# Designing a minibinder for a fruit fly arginine–tRNA ligase

How can a binder cover hydrophobic side chains that lie among arginines and lysines? Burying nonpolar surface is favorable, but charges that lose their water need new partners. A largely helical site on the probable mitochondrial arginine–tRNA ligase of Tephritidae poses this problem.

Target sequence: MTAGRWLITLATIFSTQLLPTAGFQTSQAANPELQEFIQRVERLVLNTTDRALIITRNVYLNLSKEMPPTLLEATNQTMQNYMAQVQDALDGTSYTNFTLKRRLLRQFKVNNLQIELLRRQLEPLQPEFNFQLISDEFYKSEKNVTEFDNLYLSFMSEFAAASQQLWDRLSEPTVEEQQELLELLDEISKEQQLREKDKLYDEFIAMYLFKIEENEQEAKELY

Starting minibinder, 88 residues: MTQKEKNEAIDDLNEGAYAMYREMFSVEREGASLERLEAILDVLEDLIEIAKDLIEEAPEDKGQLEVILEALKVMREEAKAKIAEAKS

Structure prediction before any mutation:
């Protein structure tokens, strides 16, 4: 139960979405309160992503200390390669590459599925090791689940605060001009089911955030 | 396929693999009817074909896709074994 929970929690923070993005950047440039809001939530999303990557690296540090030797031997290269890639992404000062960091969070999920299946394959071959007891401690560690839960709660709280600040500062003509954005923010604030709330966050990110980085990537692909 | 379409398809496939992992975990601990096991096997077979197709379409993502494909194949064999046991 605990292992399945933290695997699901990572998936719910940054799901991928396909949505049209045309037109918003012009609107943002004309309104400084919108520009401030977008910049604030971009920093929030990037900071949350970086903190999630740090947590994933720490999960592998902790797992490597507690794994039986046969499982560690089979999985250590995968975990070490991942941790090195995370460190490189976090050390990169010339790039705020949201796409790369999301790919790394996906890699973490892919790696964890592989590690769990290897554990299940090795248990019958090593009956003298208590893999079930080790597996229970391995996946029932509340520290790692609590860190992701706290990160997500912090993200939701800070997003709500940024949204409220935008609502408090917008003039009536801007409210009429930005009804689509404000309706989405209102839907996010009212949604109580976490999975549906995650979909709304992903829609918002796809429609409104990181447009300069996305445009530069599309320009490279054309050439 | 564009790179954006490839990334989305890979993310969808990975989410499907985790859903099947949760189903197989539930089957292992709680058991399941033959009907449920056969439905799980059908989904696993579909996901395996999607993974194979994506490997052809997105060779630059082959490393991640092969890990997902192998996980799906392991779960497929587990589901087949449970089905055989239920029919015996």
């Amino acid at each position: 139960m605990t292992a399945g929970r933290w695997l699901i929690t990572l998936a719910t923070i940054f799901s991928t979405q396909l949505l049209p993005t045309a037109g918003f950047q012009t609107s943002q440039a004309a309104n400084p309160e919108l520009q401030e809001f977008i910049q604030r939530v971009e920093r929030l999303v990037l900071n949350t992503t970086d903190r999630a990557l740090i947590i994933t690296r720490n999960v592998y540090l902790n797992l490597s200390k507690e794994m039986p030797p046969t499982l560690l031997e089979a999985t250590n290269q995968t975990m070490q390669n991942y941790m090195a890639q995370v460190q490189d992404a976090l050390d990169g000062t010339s790039y705020t590459n949201f796409t790369l960091k999301r790919r790394l969070l996906r890699q973490f999920k892919v790696n964890n599925l592989q590690i769990e299946l290897l554990r299940r394959q090795l248990e019958p071959l090593q009956p003298e090791f208590n893999f079930q007891l080790i597996s229970d401690e391995f996946y029932k560690s509340e520290k790692n689940v609590t860190e992701f839960d706290n990160l997500y709660l912090s993200f939701m709280s800070e997003f709500a605060a940024a949204s409220q600040q935008l609502w408090d500062r917008l003039s009536e003509p801007t409210v009429e001009e930005q009804q689509e954005l404000l309706e989405l923010l209102d839907e996010i604030s009212k949604e109580q089911q976490l999975r549906e709330k995650d979909k709304l966050y992903d829609e918002f990110i796809a429609m409104y955030l990181f447009k300069i980085e996305e445009n530069e990537q599309e320009a490279k692909e054309l050439y | 396929m564009t790179q954006k379409e490839k990334n989305e398809a890979i993310d969808d496939l990975n989410e499907g693999a985790y859903a099947m992992y949760r189903e197989m975990f539930s089957v292992e601990r709680e058991g399941a009817s033959l009907e449920r096991l056969e439905a799980i096997l059908d989904v696993l077979e579909d996901l395996i074909e999607i993974a194979k197709d994506l490997i052809e379409e997105a060779p630059e993502d082959k490393g991640q896709l092969e890990v997902i494909l192998e996980a799906l194949k392991v779960m497929r064999e587990e589901a087949k074994a449970k089905i055989a046991e239920a029919k015996s």

The binder meets the target mainly through its helices 1 and 3. Each variant is built on the best design so far and compared with it. All structures and effects on binding are computational predictions, not measurements.

## 1. Ile68→Val and Glu78→Arg

Together, these helix 3 substitutions rank far lower and are dropped. Originally, Ile68 touches target Val110 and Glu78 pairs with target Arg120; the variant cannot be placed reliably. Charge repulsion or lost packing could be responsible.

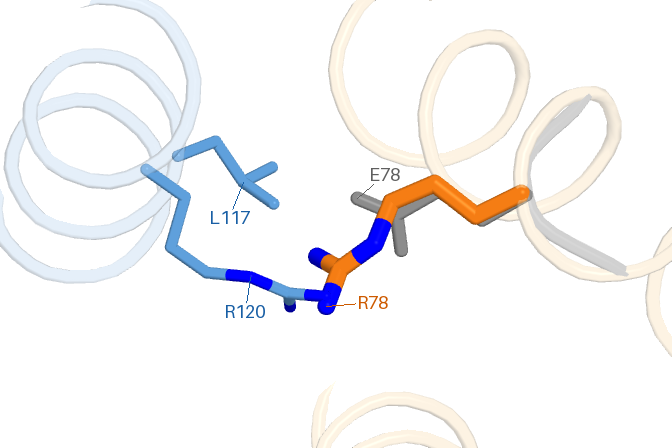
Glu78→Arg, overlaid on the earlier pose near Leu117 and Arg120, with the old side chain gray, the new one orange and target residues blue. In every panel, a dashed line is a polar contact in that particular model; the description keeps to bonds found in a majority of the models.

## 2. Asn7→His

Histidine at this helix 1 position is expected to hurt, so asparagine stays. Both only graze target Arg103 and Arg106, leaving no local explanation. Elsewhere, binder Glu15 gains a salt bridge, while Glu28 loses one and Tyr18 leaves target Leu7.

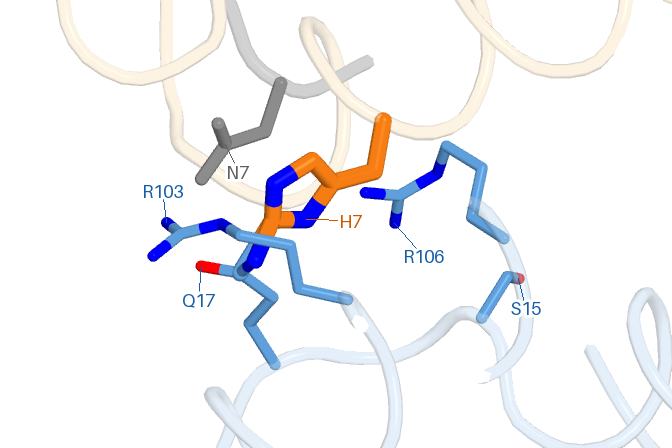
Asn7→His beside target Ser15, Gln17, Arg103 and Arg106.

## 3. Val67→His

Val67→His is predicted to be very harmful and is discarded. Valine on helix 3 rests against target Val110 and Gln114, whereas histidine yields no dependable binding arrangement. A larger, polar ring probably fits this spot poorly.

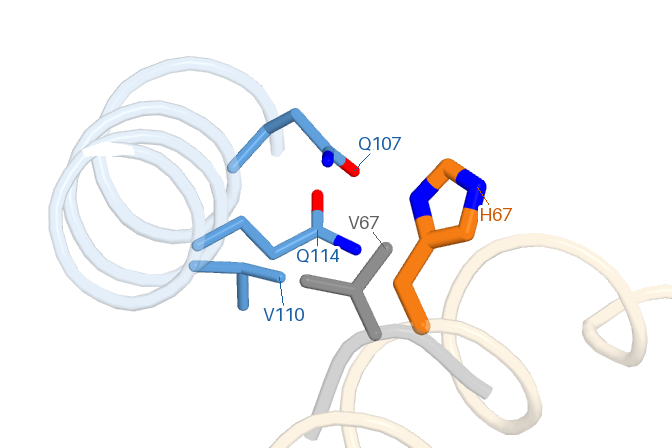
Val67→His with target Gln107, Val110 and Gln114.

## 4. Phe25→Asn

Phe25→Asn, on helix 1, ranks far higher and becomes the best design so far. Phenylalanine has no consistent partner, but asparagine hydrogen-bonds to target Arg120, suggesting that a small amide suits these charged surroundings. Binder Glu15 also pairs with target Lys109, while binder Glu28 loses its bridge to Arg120.

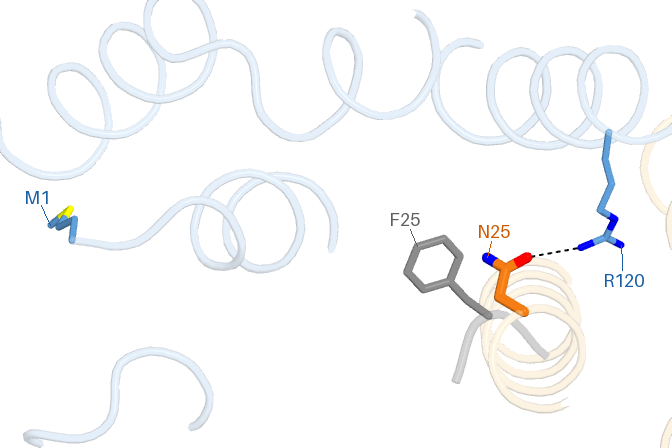
Phe25→Asn with target Met1 and Arg120.

## 5. Asn14→Ile

Isoleucine here on helix 1 is predicted to be helpful and is carried forward. Asparagine merely brushes the target; isoleucine lies against target Arg106, Lys109 and Val110. Arginine and lysine have hydrocarbon stems, so nonpolar burial plausibly contributes. The binder also shifts, bringing its Ala17 onto target Leu113.

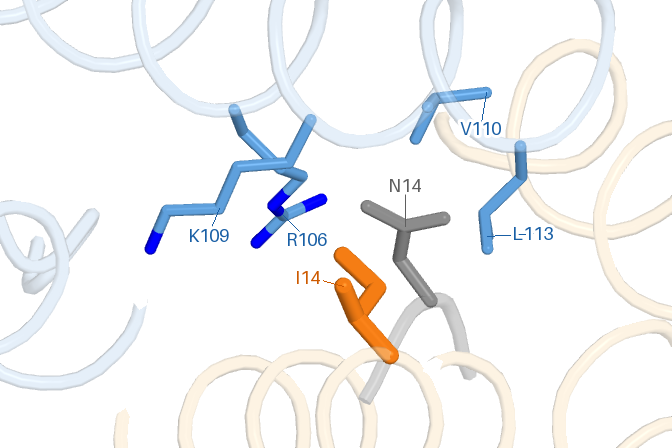
Asn14→Ile among target Arg106, Lys109, Val110 and Leu113.

## 6. Tyr21→Val and Val67→Ile

This pair ranks about level with the best design so far and is not adopted. On helix 1, Tyr21 hydrogen-bonds to the target backbone and touches target Leu113, Glu116, Arg120 and Ile134; valine retains only Glu116. Ile67 preserves the contacts with target Val110 and Gln114, so its extra carbon appears tolerated.

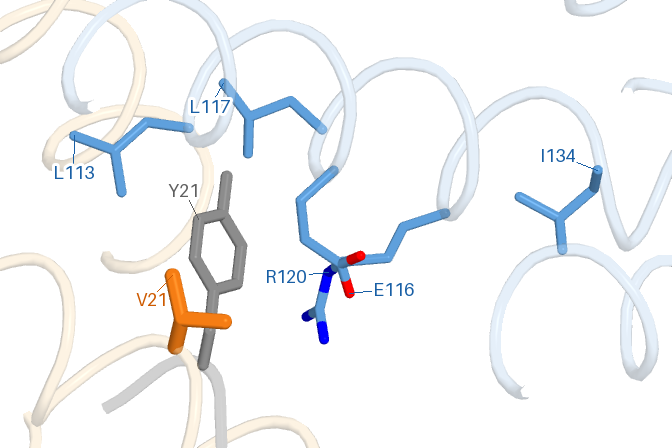
Tyr21→Val facing target Leu113, Glu116, Leu117, Arg120 and Ile134.

## 7. Ile14→Phe and Ile68→Tyr

With both aromatic substitutions, the variant scores far below the best design so far and is set aside. Both isoleucines contact target Val110, and no credible complex emerges after their replacement. Crowding is plausible, though neither ring can be blamed individually.

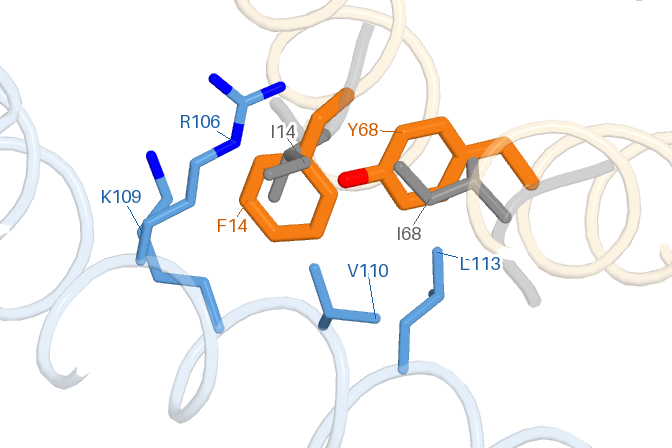
Ile14→Phe and Ile68→Tyr with target Arg106, Lys109, Val110 and Leu113.

## 8. Lys4→Arg and Tyr21→Phe

These helix 1 substitutions are predicted to be harmless but bring no gain, and neither is kept. Lys4 hardly reaches target Gln17, while arginine engages it along with target Glu203 and Ala206. Phe21 retains the ring's packing without the hydrogen bonds. The effects may both be small, or may cancel.

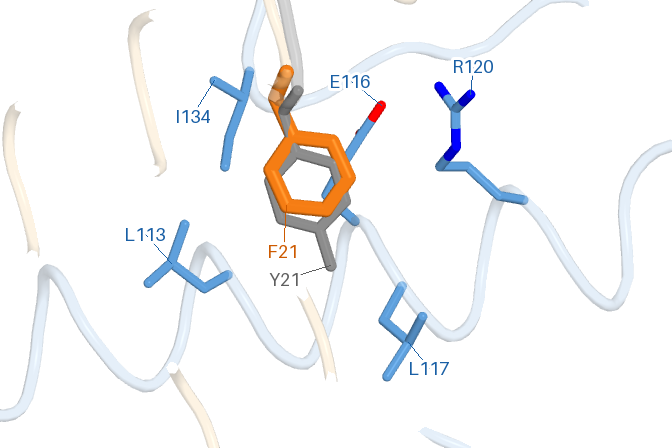
Tyr21→Phe against target Leu113, Glu116, Leu117, Arg120 and Ile134.

## 9. Tyr21→Val

Alone, Tyr21→Val leaves the ranking essentially unchanged, and tyrosine remains. Valine again touches only target Glu116, giving up the hydrogen bonds to the backbone of target Leu113 and Leu117. A well-connected residue is not necessarily an essential one.

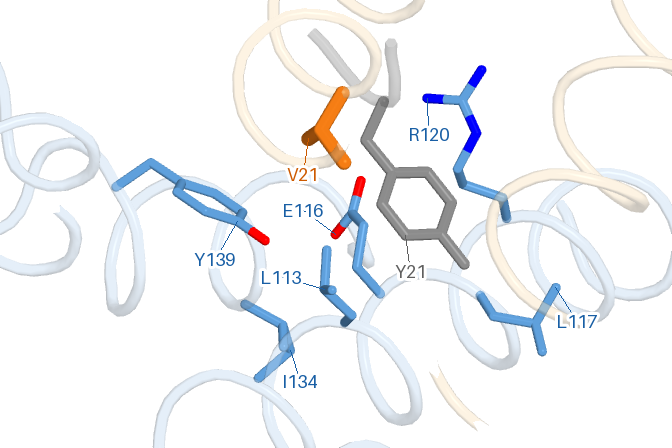
Tyr21→Val near target Leu113, Glu116, Leu117 and Arg120.

## 10. Tyr18→Phe and Asp61→Asn

This combination scores above the best design so far and replaces it. On helix 1, Phe18 keeps target Leu113 and adds Asn112, giving up tyrosine's contacts with target Leu7, Lys109 and Ile134. In a loop, Asn61 forfeits aspartate's salt bridges to target Arg103 and Arg106.

Meanwhile, binder Asp11 pairs with Arg106, and binder Ile14 and Tyr21 reach target Leu113 and Leu117, respectively. This rearrangement may explain the gain, but neither substitution is tested alone.

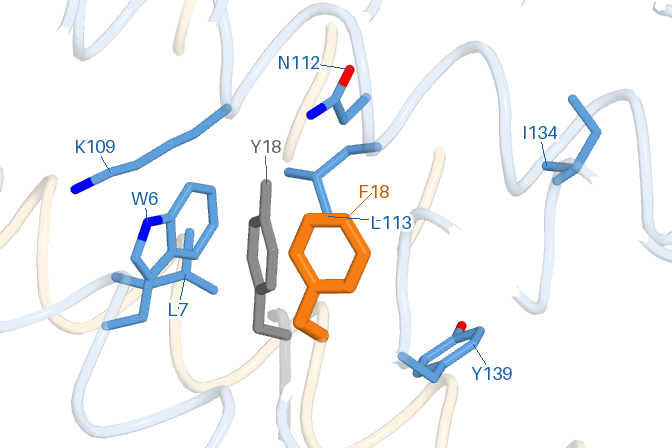
Tyr18→Phe among target Leu7, Lys109, Asn112, Leu113 and Ile134.

## 11. Gln64→Trp

Gln64→Trp, on helix 3, is expected to hurt badly and is rejected. Glutamine hydrogen-bonds to target Gln107 and leans on Arg106 and Val110. Tryptophan keeps only Arg106, and the binder shifts, losing helix 1 contacts. The bulky ring seems unable to fill glutamine's combined polar and packing role.

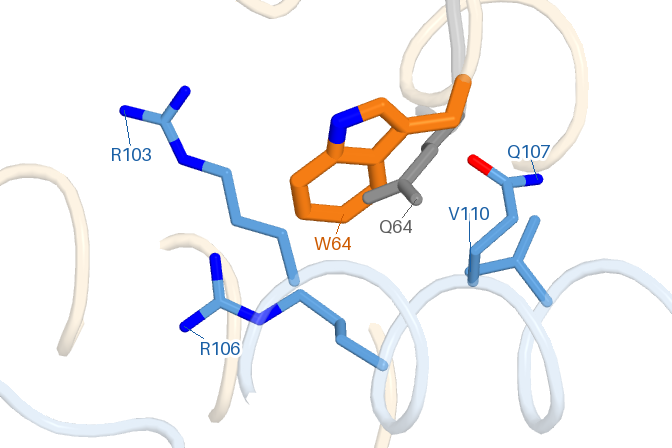
Gln64→Trp beside target Arg103, Arg106, Gln107 and Val110.

## 12. Ile10→Val

The Ile10→Val variant ranks lower, so helix 1 keeps its isoleucine. Either residue touches target Arg106, leaving the cause unclear. The binder's loop gains hydrogen bonds, but helix 1 loses contacts with target Ile8, Gln17 and Tyr139, which may matter more.

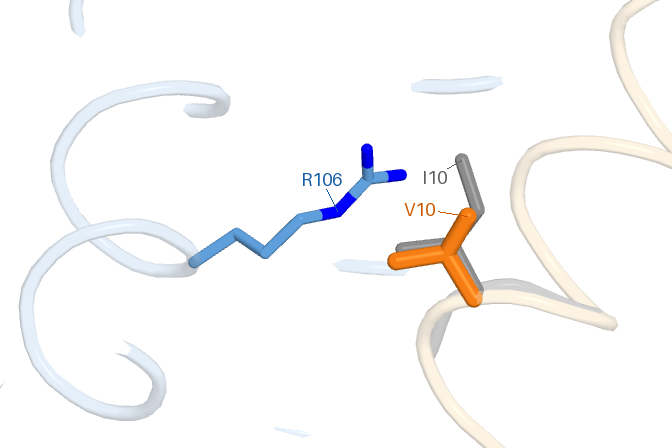
Ile10→Val next to target Arg106.

## 13. Asp11→Val

Valine at this helix 1 position is predicted to be strongly harmful and is not retained. Aspartate forms a salt bridge with target Arg106, whereas valine only skims target Thr12 and Thr16. The binder moves, and its Ile14 and Ala17 leave target Leu113. The charge pair probably helps position the helix.

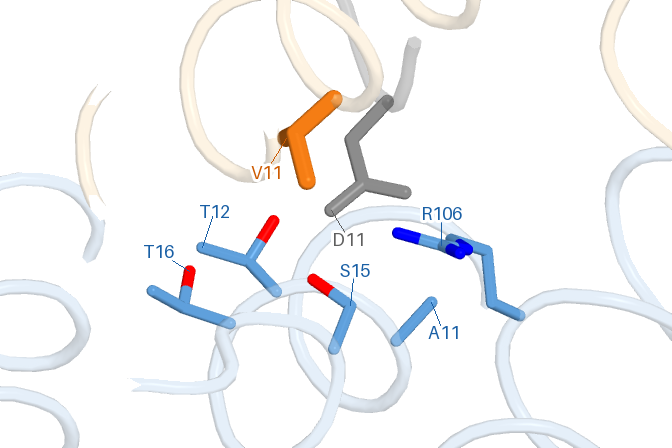
Asp11→Val with target Thr12, Thr16 and Arg106.

## 14. Asn25→Arg and Val74→Lys

With these added positive charges, the variant ranks much lower and is dropped. Asn25 by now hydrogen-bonds to target Glu116, Arg119, Arg120 and Tyr139; arginine instead puts a like charge near Arg119. On helix 3, Lys74 trades valine's contact with target Leu117 for Gln121. Either substitution could account for the decline.

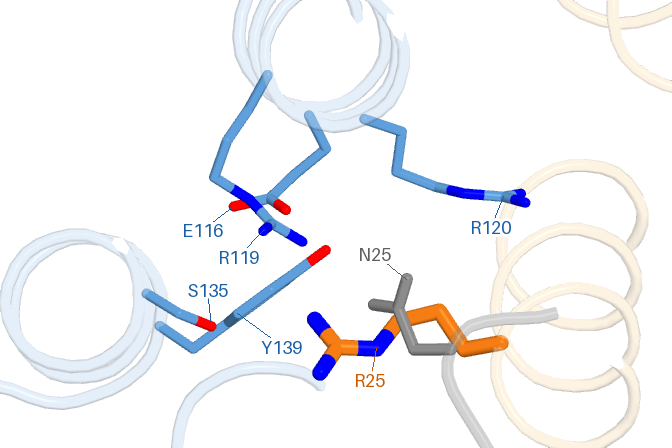
Asn25→Arg among target Glu116, Arg119, Arg120 and Tyr139.

## 15. Tyr21→His

Tyr21→His scores below the best design so far, which stands. Histidine hydrogen-bonds to target Glu116 and Arg120 but leaves Leu113 and Leu117. Since valine is tolerated here in an earlier design, lost packing alone is an unlikely explanation. The new polar contacts may instead drive the accompanying shift, which takes binder Ile14 off target Leu113.

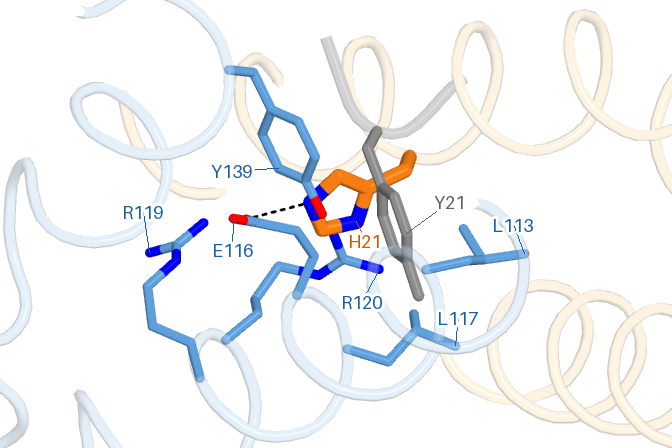
Tyr21→His facing target Leu113, Glu116, Leu117 and Arg120.

## What this target wants from a binder

The best design overall is variant 10, which carries Asn14→Ile, Tyr18→Phe, Phe25→Asn and Asp61→Asn. It ranks far above the start, and its interface is predicted with confidence.

Final sequence: MTQKEKNEAIDDLIEGAFAMYREMNSVEREGASLERLEAILDVLEDLIEIAKDLIEEAPENKGQLEVILEALKVMREEAKAKIAEAKS

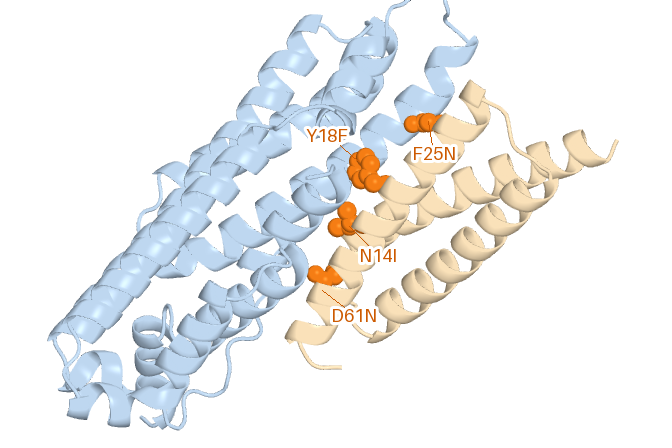
The final complex, with the target pale blue, the binder pale orange and side chains that differ from the start as orange spheres.

The predictions favor a nonpolar center over target Val110, Leu113 and Leu117, supplied by binder Ile14, Phe18, Val67, Ile68 and Val74. Single substitutions support aliphatic side chains at 14 and 67; evidence for the others comes from paired changes. Nearby, position 10 prefers isoleucine to valine, and position 21 accepts tyrosine, valine and apparently phenylalanine.

Around that center, the predictions favor matched polar partners: an acid at binder position 11 for target Arg106, a small amide at 25 near target Arg119 and Arg120, and glutamine at 64 for target Gln107. An acid at 78, facing Arg120, is probably worth keeping too.

They argue against histidine at binder positions 7, 21 or 67, valine at 11 and tryptophan at 64. Less certainly, because those substitutions come in pairs, they also discourage aromatic bulk at 14 and 68 and positive charge at 25, 74 and 78.